The target is a tautomerase family protein from Hydrogenophaga.

Target sequence: MPIIKFHVPDHPADDQALAQMADRIHEVCVGALQAQPDAIQLLIVPSRVLCGQPVYIEVLYREQPHRNAPVMAQLMQVLAAQSQAVFGATPRIRCIAVDQRLLHALH

Starting binder sequence: SEREERQARLILARWQALSLFATAVDLARQALRESRRSMGSEEYEAARFRLDEMERILAPIRRYLRREARRNPAFRELTRDND

Structure prediction before any mutation:
Amino acid sequence: MPIIKFHVPDHPADDQALAQMADRIHEVCVGALQAQPDAIQLLIVPSRVLCGQPVYIEVLYREQPHRNAPVMAQLMQVLAAQSQAVFGATPRIRCIAVDQRLLHALH
Amino acid sequence: SEREERQARLILARWQALSLFATAVDLARQALRESRRSMGSEEYEAARFRLDEMERILAPIRRYLRREARRNPAFRELTRDND
Repeated sequence: MPIIKFHVPDHPADDQALAQMADRIHEVCVGALQAQPDAIQLLIVPSRVLCGQPVYIEVLYREQPHRNAPVMAQLMQVLAAQSQAVFGATPRIRCIAVDQRLLHALH
Repeated sequence: SEREERQARLILARWQALSLFATAVDLARQALRESRRSMGSEEYEAARFRLDEMERILAPIRRYLRREARRNPAFRELTRDND
């Protein structure tokens, strides 16, 4: 973690734009969240939107004292900017903190 | 080693600074977008071009920091317990 999922309706993907977006999001995850570079996962999840905003972004991250409201606001600003740049849409963003004592994981 | 640990902290600090600068560029682009209706089209396009230039500069710096982090075994250890 962090795991970041962009739920996006049918959108022709420009591979260079997606690579640049991944680069920018990876950079902010290390710079703001101090994430381990190899623990960052970014996914595009195709969706069929029945109601609500077309782009939905979900962030799962481990709770840490330094991952406070200003840090998460910086991440959400980057995610919103990238959604606008790549998909032309303001996203709905939800960041969900996971207590590491409750997380069961295979690495 | 203590030298590798100090270098890892410096790499992380530089990465944090880069991320803050890149975030400021994002905010400036948003402000520019919101101002589009009150700007002349030449003024808007000139400002947008300058922001695109700033984005272009950031890419090689990101590549440099990733390379330096990969070269330093202490960098992985510095962030390991965060995730």

All structures and binding outcomes described here are computer predictions, not measurements.

## Round 1: L18A

The first swap shortens L18, which lies in the binder's first helix against the target's E27. Predicted affinity falls. Alanine hardly reaches E27, and binder S19 loses its backbone hydrogen bond to target Q74. Leucine's length probably helps by covering the nonpolar stem of the glutamate.

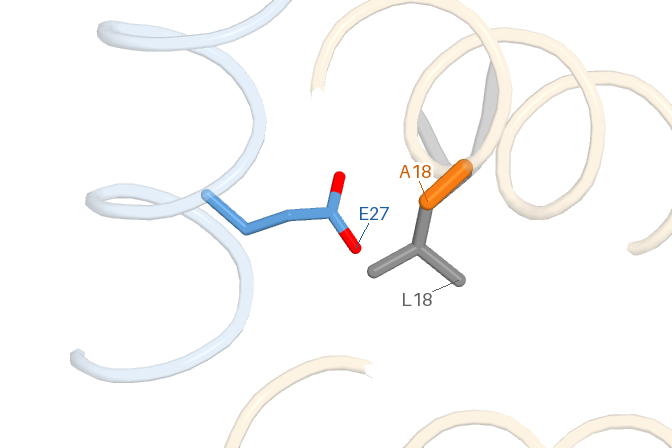
L18A beside target E27, with the old side chain in gray, the new one in orange and target residues in blue. Only one of the repeated predictions is pictured each time, with dashes for its possible hydrogen bonds; the text counts only contacts that most of the models share.

## Round 2: S19L

Binder S19 rests on target G31 and hydrogen-bonds to Q74. With leucine here, the design is expected to be a weaker binder. The new side chain touches target V28, G31 and A32, but both S19 and binder T23 give up their bonds to Q74. The added packing apparently cannot replace this polar network.

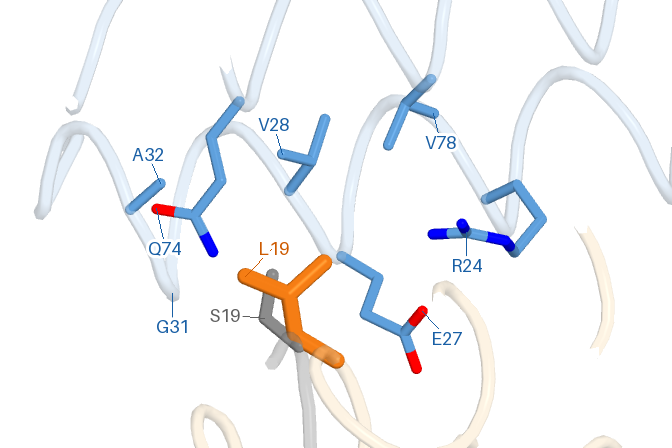
S19L among target V28, G31, A32 and Q74.

## Round 3: D26S

Further along the first helix, D26 forms a salt bridge with target R24 and lies against A81. Swapping in serine lowers predicted affinity. Serine only grazes either partner, so the loss of both charge and reach is a likely cause.

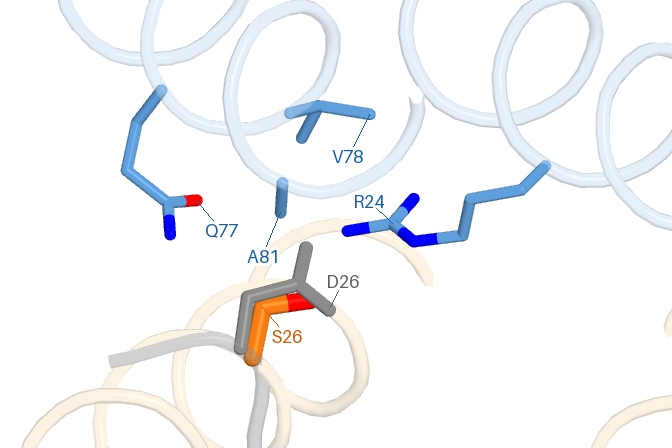
D26S with target R24 and A81.

## Round 4: D26N

Asparagine keeps the shape of D26, the binder's partner for target R24 and A81, but removes its charge. Predicted affinity drops. N26 still touches A81 and hydrogen-bonds to R24, which suggests that a neutral bond is a poor substitute for the salt bridge. Several bonds near the binder's C-terminus also disappear.

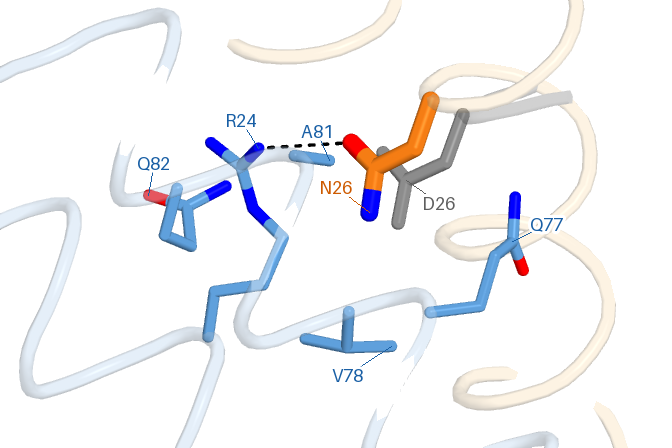
D26N near target R24, A81 and Q82.

## Round 5: L20M

L20, in the first helix, only brushes target Q74. Methionine leaves predicted affinity essentially unchanged. It makes the same glancing contact, as befits a position at the margin of the site. The starting design remains the current lead.

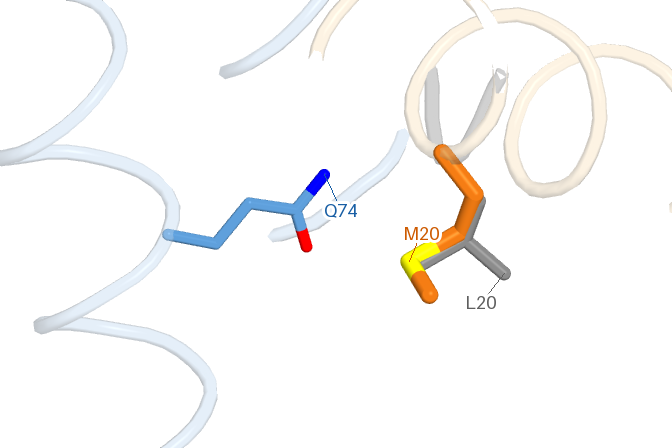
L20M next to target Q74.

## Round 6: L27I

The first helix also sets L27 against target Q77. Isoleucine raises predicted affinity, and this design becomes the current lead. I27 meets the same glutamine, so the contacts offer no clear explanation for the gain.

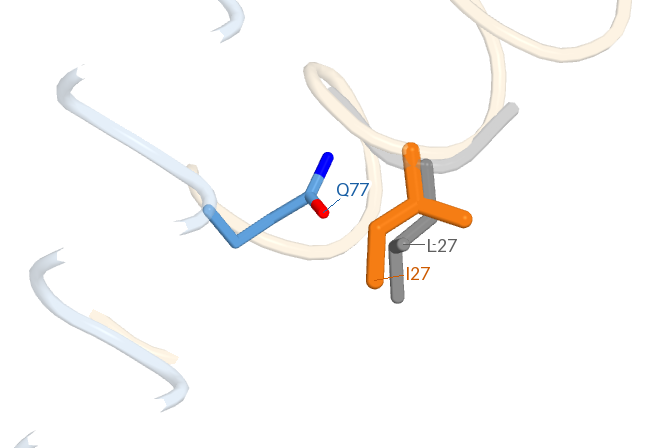
L27I next to target Q77.

## Round 7: Q30M

One helical turn on, binder Q30 has no consistent contact with the target. The methionine variant is expected to be a stronger binder, and the swap joins L27I in the current lead. M30 settles against target A81 and Q84. Its flexible, nonpolar chain plausibly suits the alanine methyl group and glutamine stem, extending the buried surface.

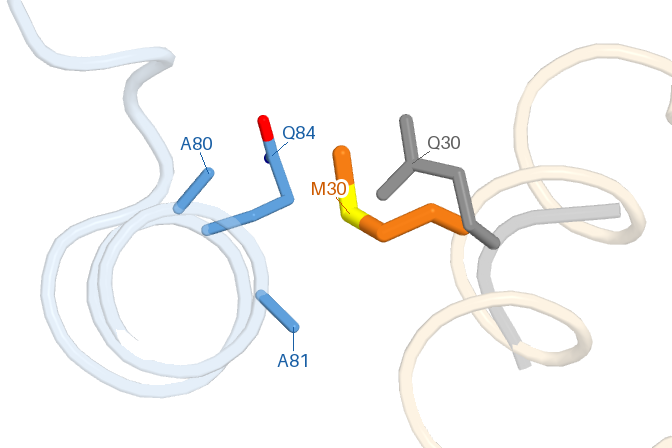
Q30M with target A80, A81 and Q84.

## Round 8: L58R

L58, in the binder's second helix, makes no lasting target contact. Predicted affinity falls sharply with arginine. R58 forms a salt bridge with target E27 but also brings its positive charge close to target R24. That repulsion may outweigh the new pairing, and removing leucine could also disturb the binder's own packing.

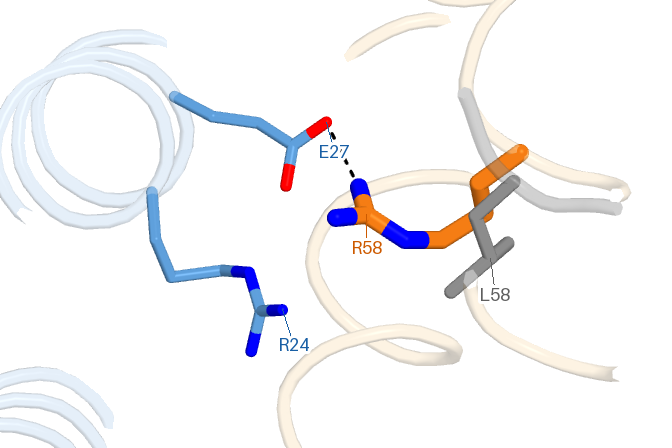
L58R with target R24 and E27.

## Round 9: W15L

In the first helix, W15 lies on target V30 and hydrogen-bonds to the backbone of E27. Leucine gives a weaker predicted binder. It merely skims target V30 and G31 and has no side-chain donor, so tryptophan's broad ring and its NH group are probably missed.

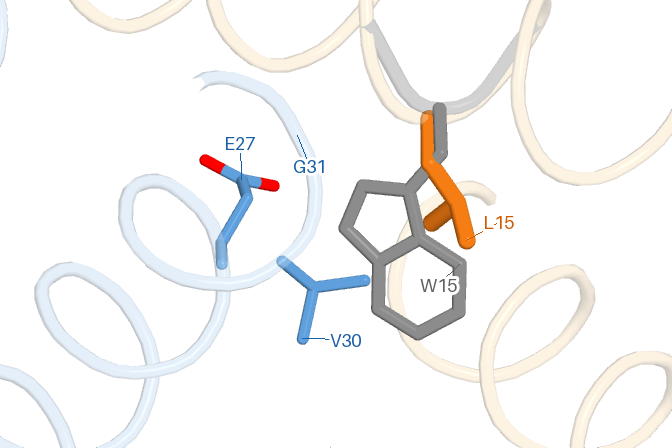
W15L beside target E27, V30 and G31.

## Round 10: R66W

From the second helix, R66 makes a salt bridge with target D23 and hydrogen-bonds to that residue's backbone and to H26. Predicted affinity declines with tryptophan. W66 trades these bonds for packing against target H26 and P37, while binder R62 loses its own salt bridge to D23. The bulky ring may unsettle neighboring contacts.

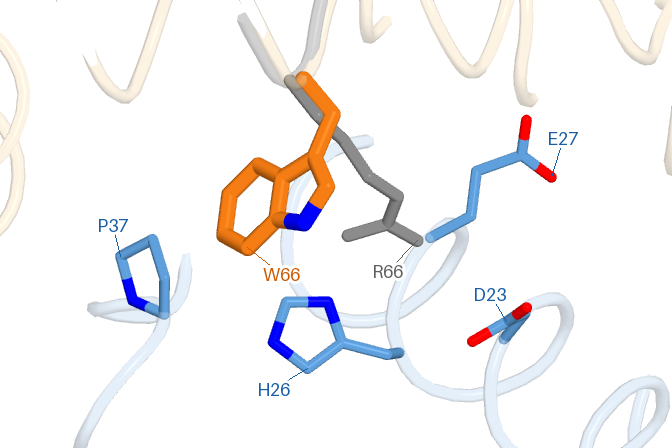
R66W among target D23, H26, E27 and P37.

## Round 11: D26E

This swap lengthens binder D26 by one carbon, retaining the charge that pairs with target R24 alongside A81. The result is expected to be a weaker binder. E26 keeps both contacts, but binder T23 parts from target V78, and binder M30 from A81 and Q84. The longer acid seems to hold the helix away from the surface.

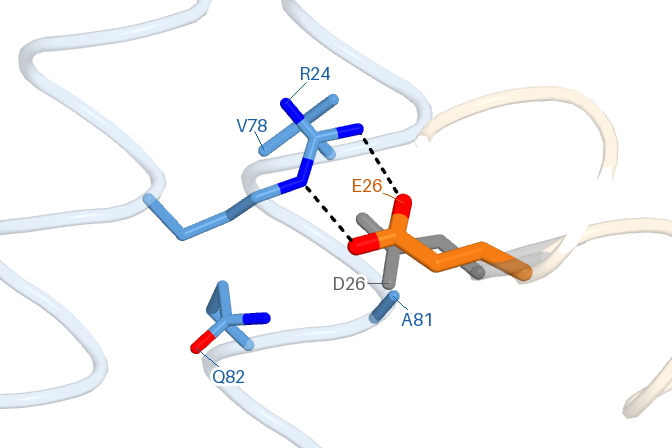
D26E with target R24, V78, A81 and Q82.

## Round 12: L20W

Tryptophan now replaces binder L20, at the fringe of target Q74. Predicted affinity holds roughly steady, and the swap is not kept. W20 does lie against Q74, but extra contact with this polar side chain appears to be worth little.

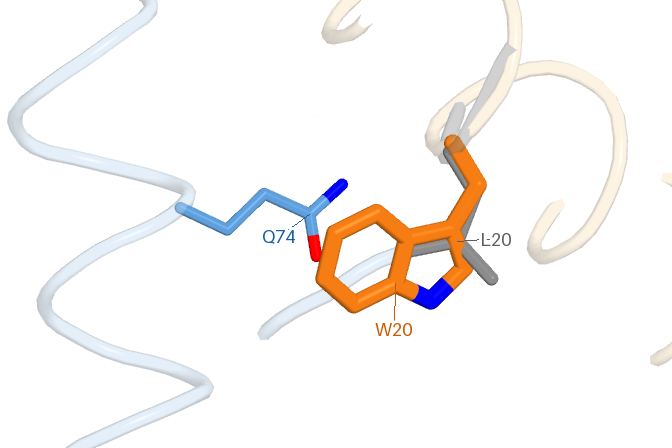
L20W next to target Q74.

## Round 13: T23Q

Midway along the first helix, T23 hydrogen-bonds to target R24 and Q74 and nestles against Q74 and V78. Glutamine causes a large fall in predicted affinity. Q23 leaves these partners to bond with and rest on target Q77, and nearby binder residues S19 and M30 lose contacts too. Threonine's compact pairing of hydroxyl and methyl probably fits a space that glutamine overshoots.

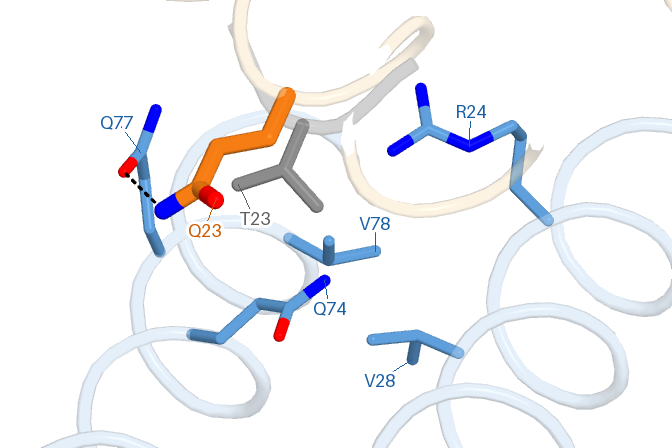
T23Q among target R24, Q74, Q77 and V78.

## Round 14: D83W

The binder's terminal residue, D83, touches target M1, A35 and A39, hydrogen-bonds to Q36 and R62, and forms a salt bridge with R67. With tryptophan, predicted affinity goes down. The backbone bond to target R62 survives, but the ring lies against R62, Q100, L103 and H107 instead. A small acid seems better matched to the original polar niche.

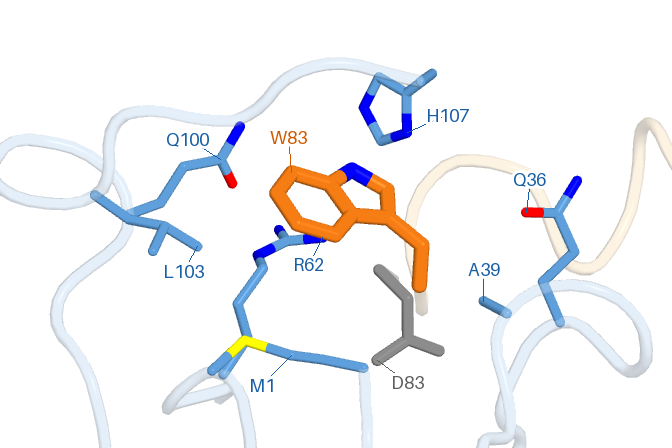
D83W with target M1, Q36, A39, R62, Q100, L103 and H107.

## Round 15: F75M

F75, in the third helix, sits on target P37. The methionine version is expected to bind more weakly. M75 finds no stable partner on the target, consistent with a flat aromatic face suiting proline better than a flexible chain does.

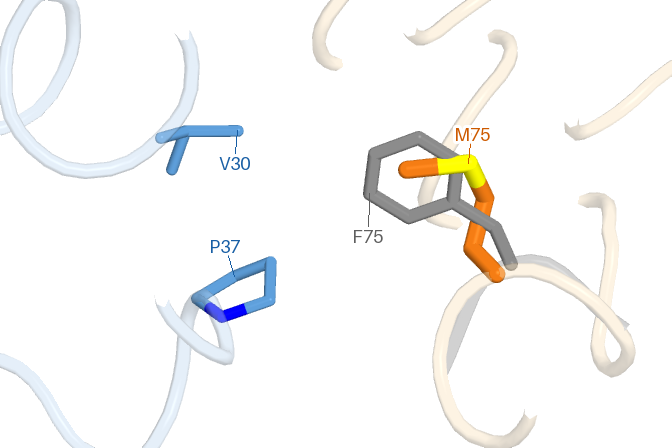
F75M near target V30 and P37.

## Round 16: A22G

This swap removes the methyl group of A22, which presses on target R24 from the first helix. Predicted affinity rises, and A22G is carried into the current lead. The G22 backbone hydrogen-bonds to R24, while binder W15 and S19 gain contact with target E27, and S19 also with V28. Although binder T23 and R62 lose some interactions, glycine likely lets the helix sit closer.

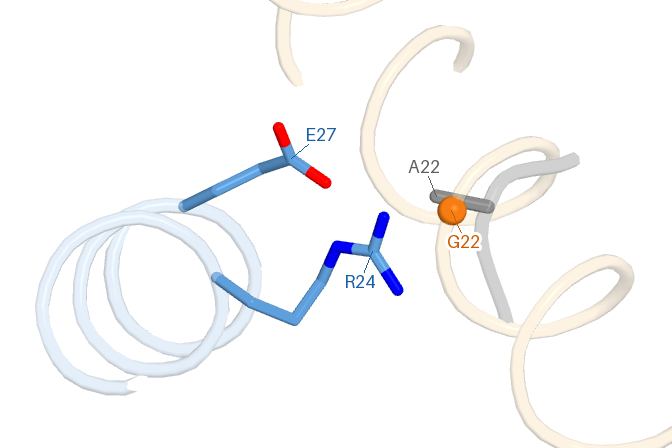
A22G beside target R24 and E27.

## Round 17: R66F

In the current lead, binder R66 retains its salt bridge to target D23. Phenylalanine makes no appreciable difference to predicted affinity and is not adopted. F66 rests on target H26, and binder R62 regains packing against E27. The salt bridge thus appears replaceable. Tryptophan's earlier cost may reflect its greater bulk, though it was tested before A22G.

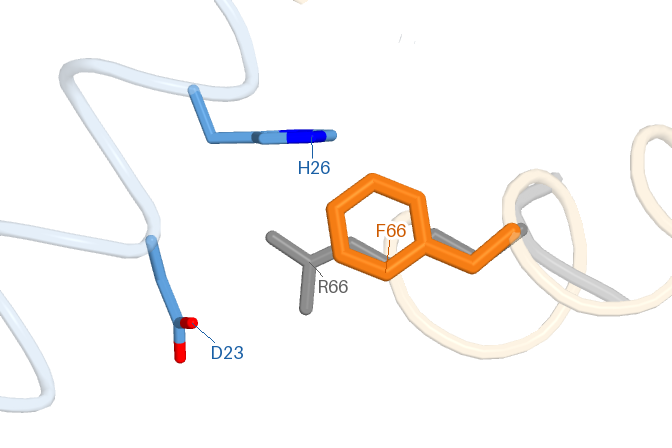
R66F with target D23 and H26.

## Round 18: D26E

Glutamate is tried again with G22 in place, where binder D26 pairs with target R24, touches A81 and hydrogen-bonds to Q82. Predicted affinity falls steeply. E26 keeps these partners and adds target V78, but the G22 bond to R24 disappears, as does S19's packing on target E27 and V28. The extra length probably undoes the close approach that glycine allows.

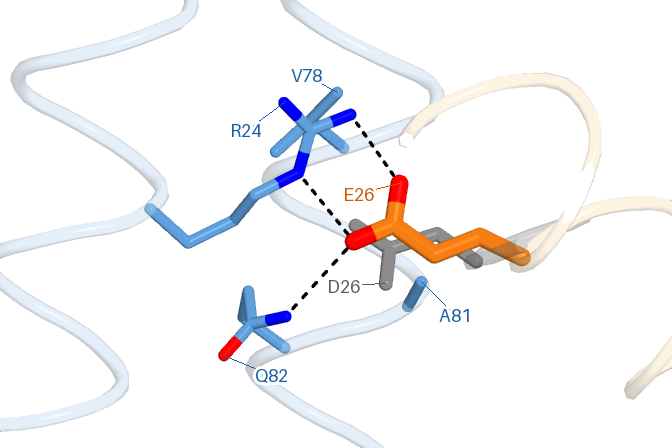
D26E among target R24, V78, A81 and Q82.

## What the target favors

The best design carries A22G+L27I+Q30M and is expected to be a far stronger binder than the starting design, with a confidently modelled interface.

Final binder sequence: SEREERQARLILARWQALSLFGTAVDIARMALRESRRSMGSEEYEAARFRLDEMERILAPIRRYLRREARRNPAFRELTRDND

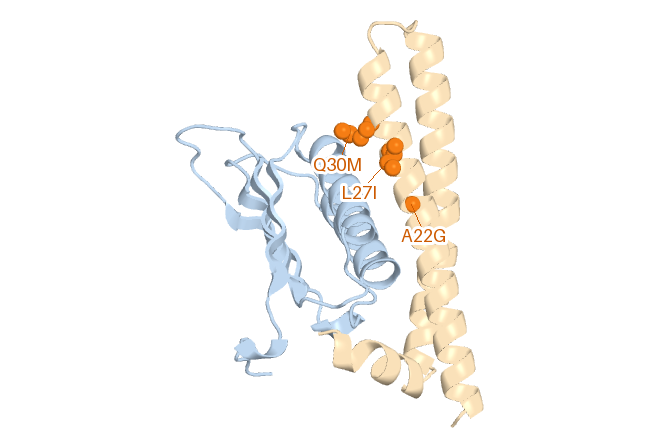
The final complex, with the target in pale blue, the binder in pale orange and side chains that differ from the start as orange spheres.

The predictions favor a first helix that lies close to the target, with compact residues at its center: serine at binder position 19 and threonine at 23 to bond with target Q74, and glycine at 22 and aspartate at 26 to engage target R24. Position 26 appears to need both negative charge and short reach. Larger nonpolar side chains suit the flanks, with binder W15 and L18 over target V30 and E27, I27 on Q77, and M30 on A81 and Q84.

Beyond this helix, the predictions favor an aromatic ring at binder position 75 against target P37, and a terminal aspartate paired with target R67. Binder position 20 tolerates methionine and tryptophan, while 66 accepts phenylalanine as well as arginine. The swaps to avoid are those that lengthen binder residues 19, 23 or 26, trim 15 or 18, put tryptophan at 66 or 83, or add positive charge at 58 beside target R24.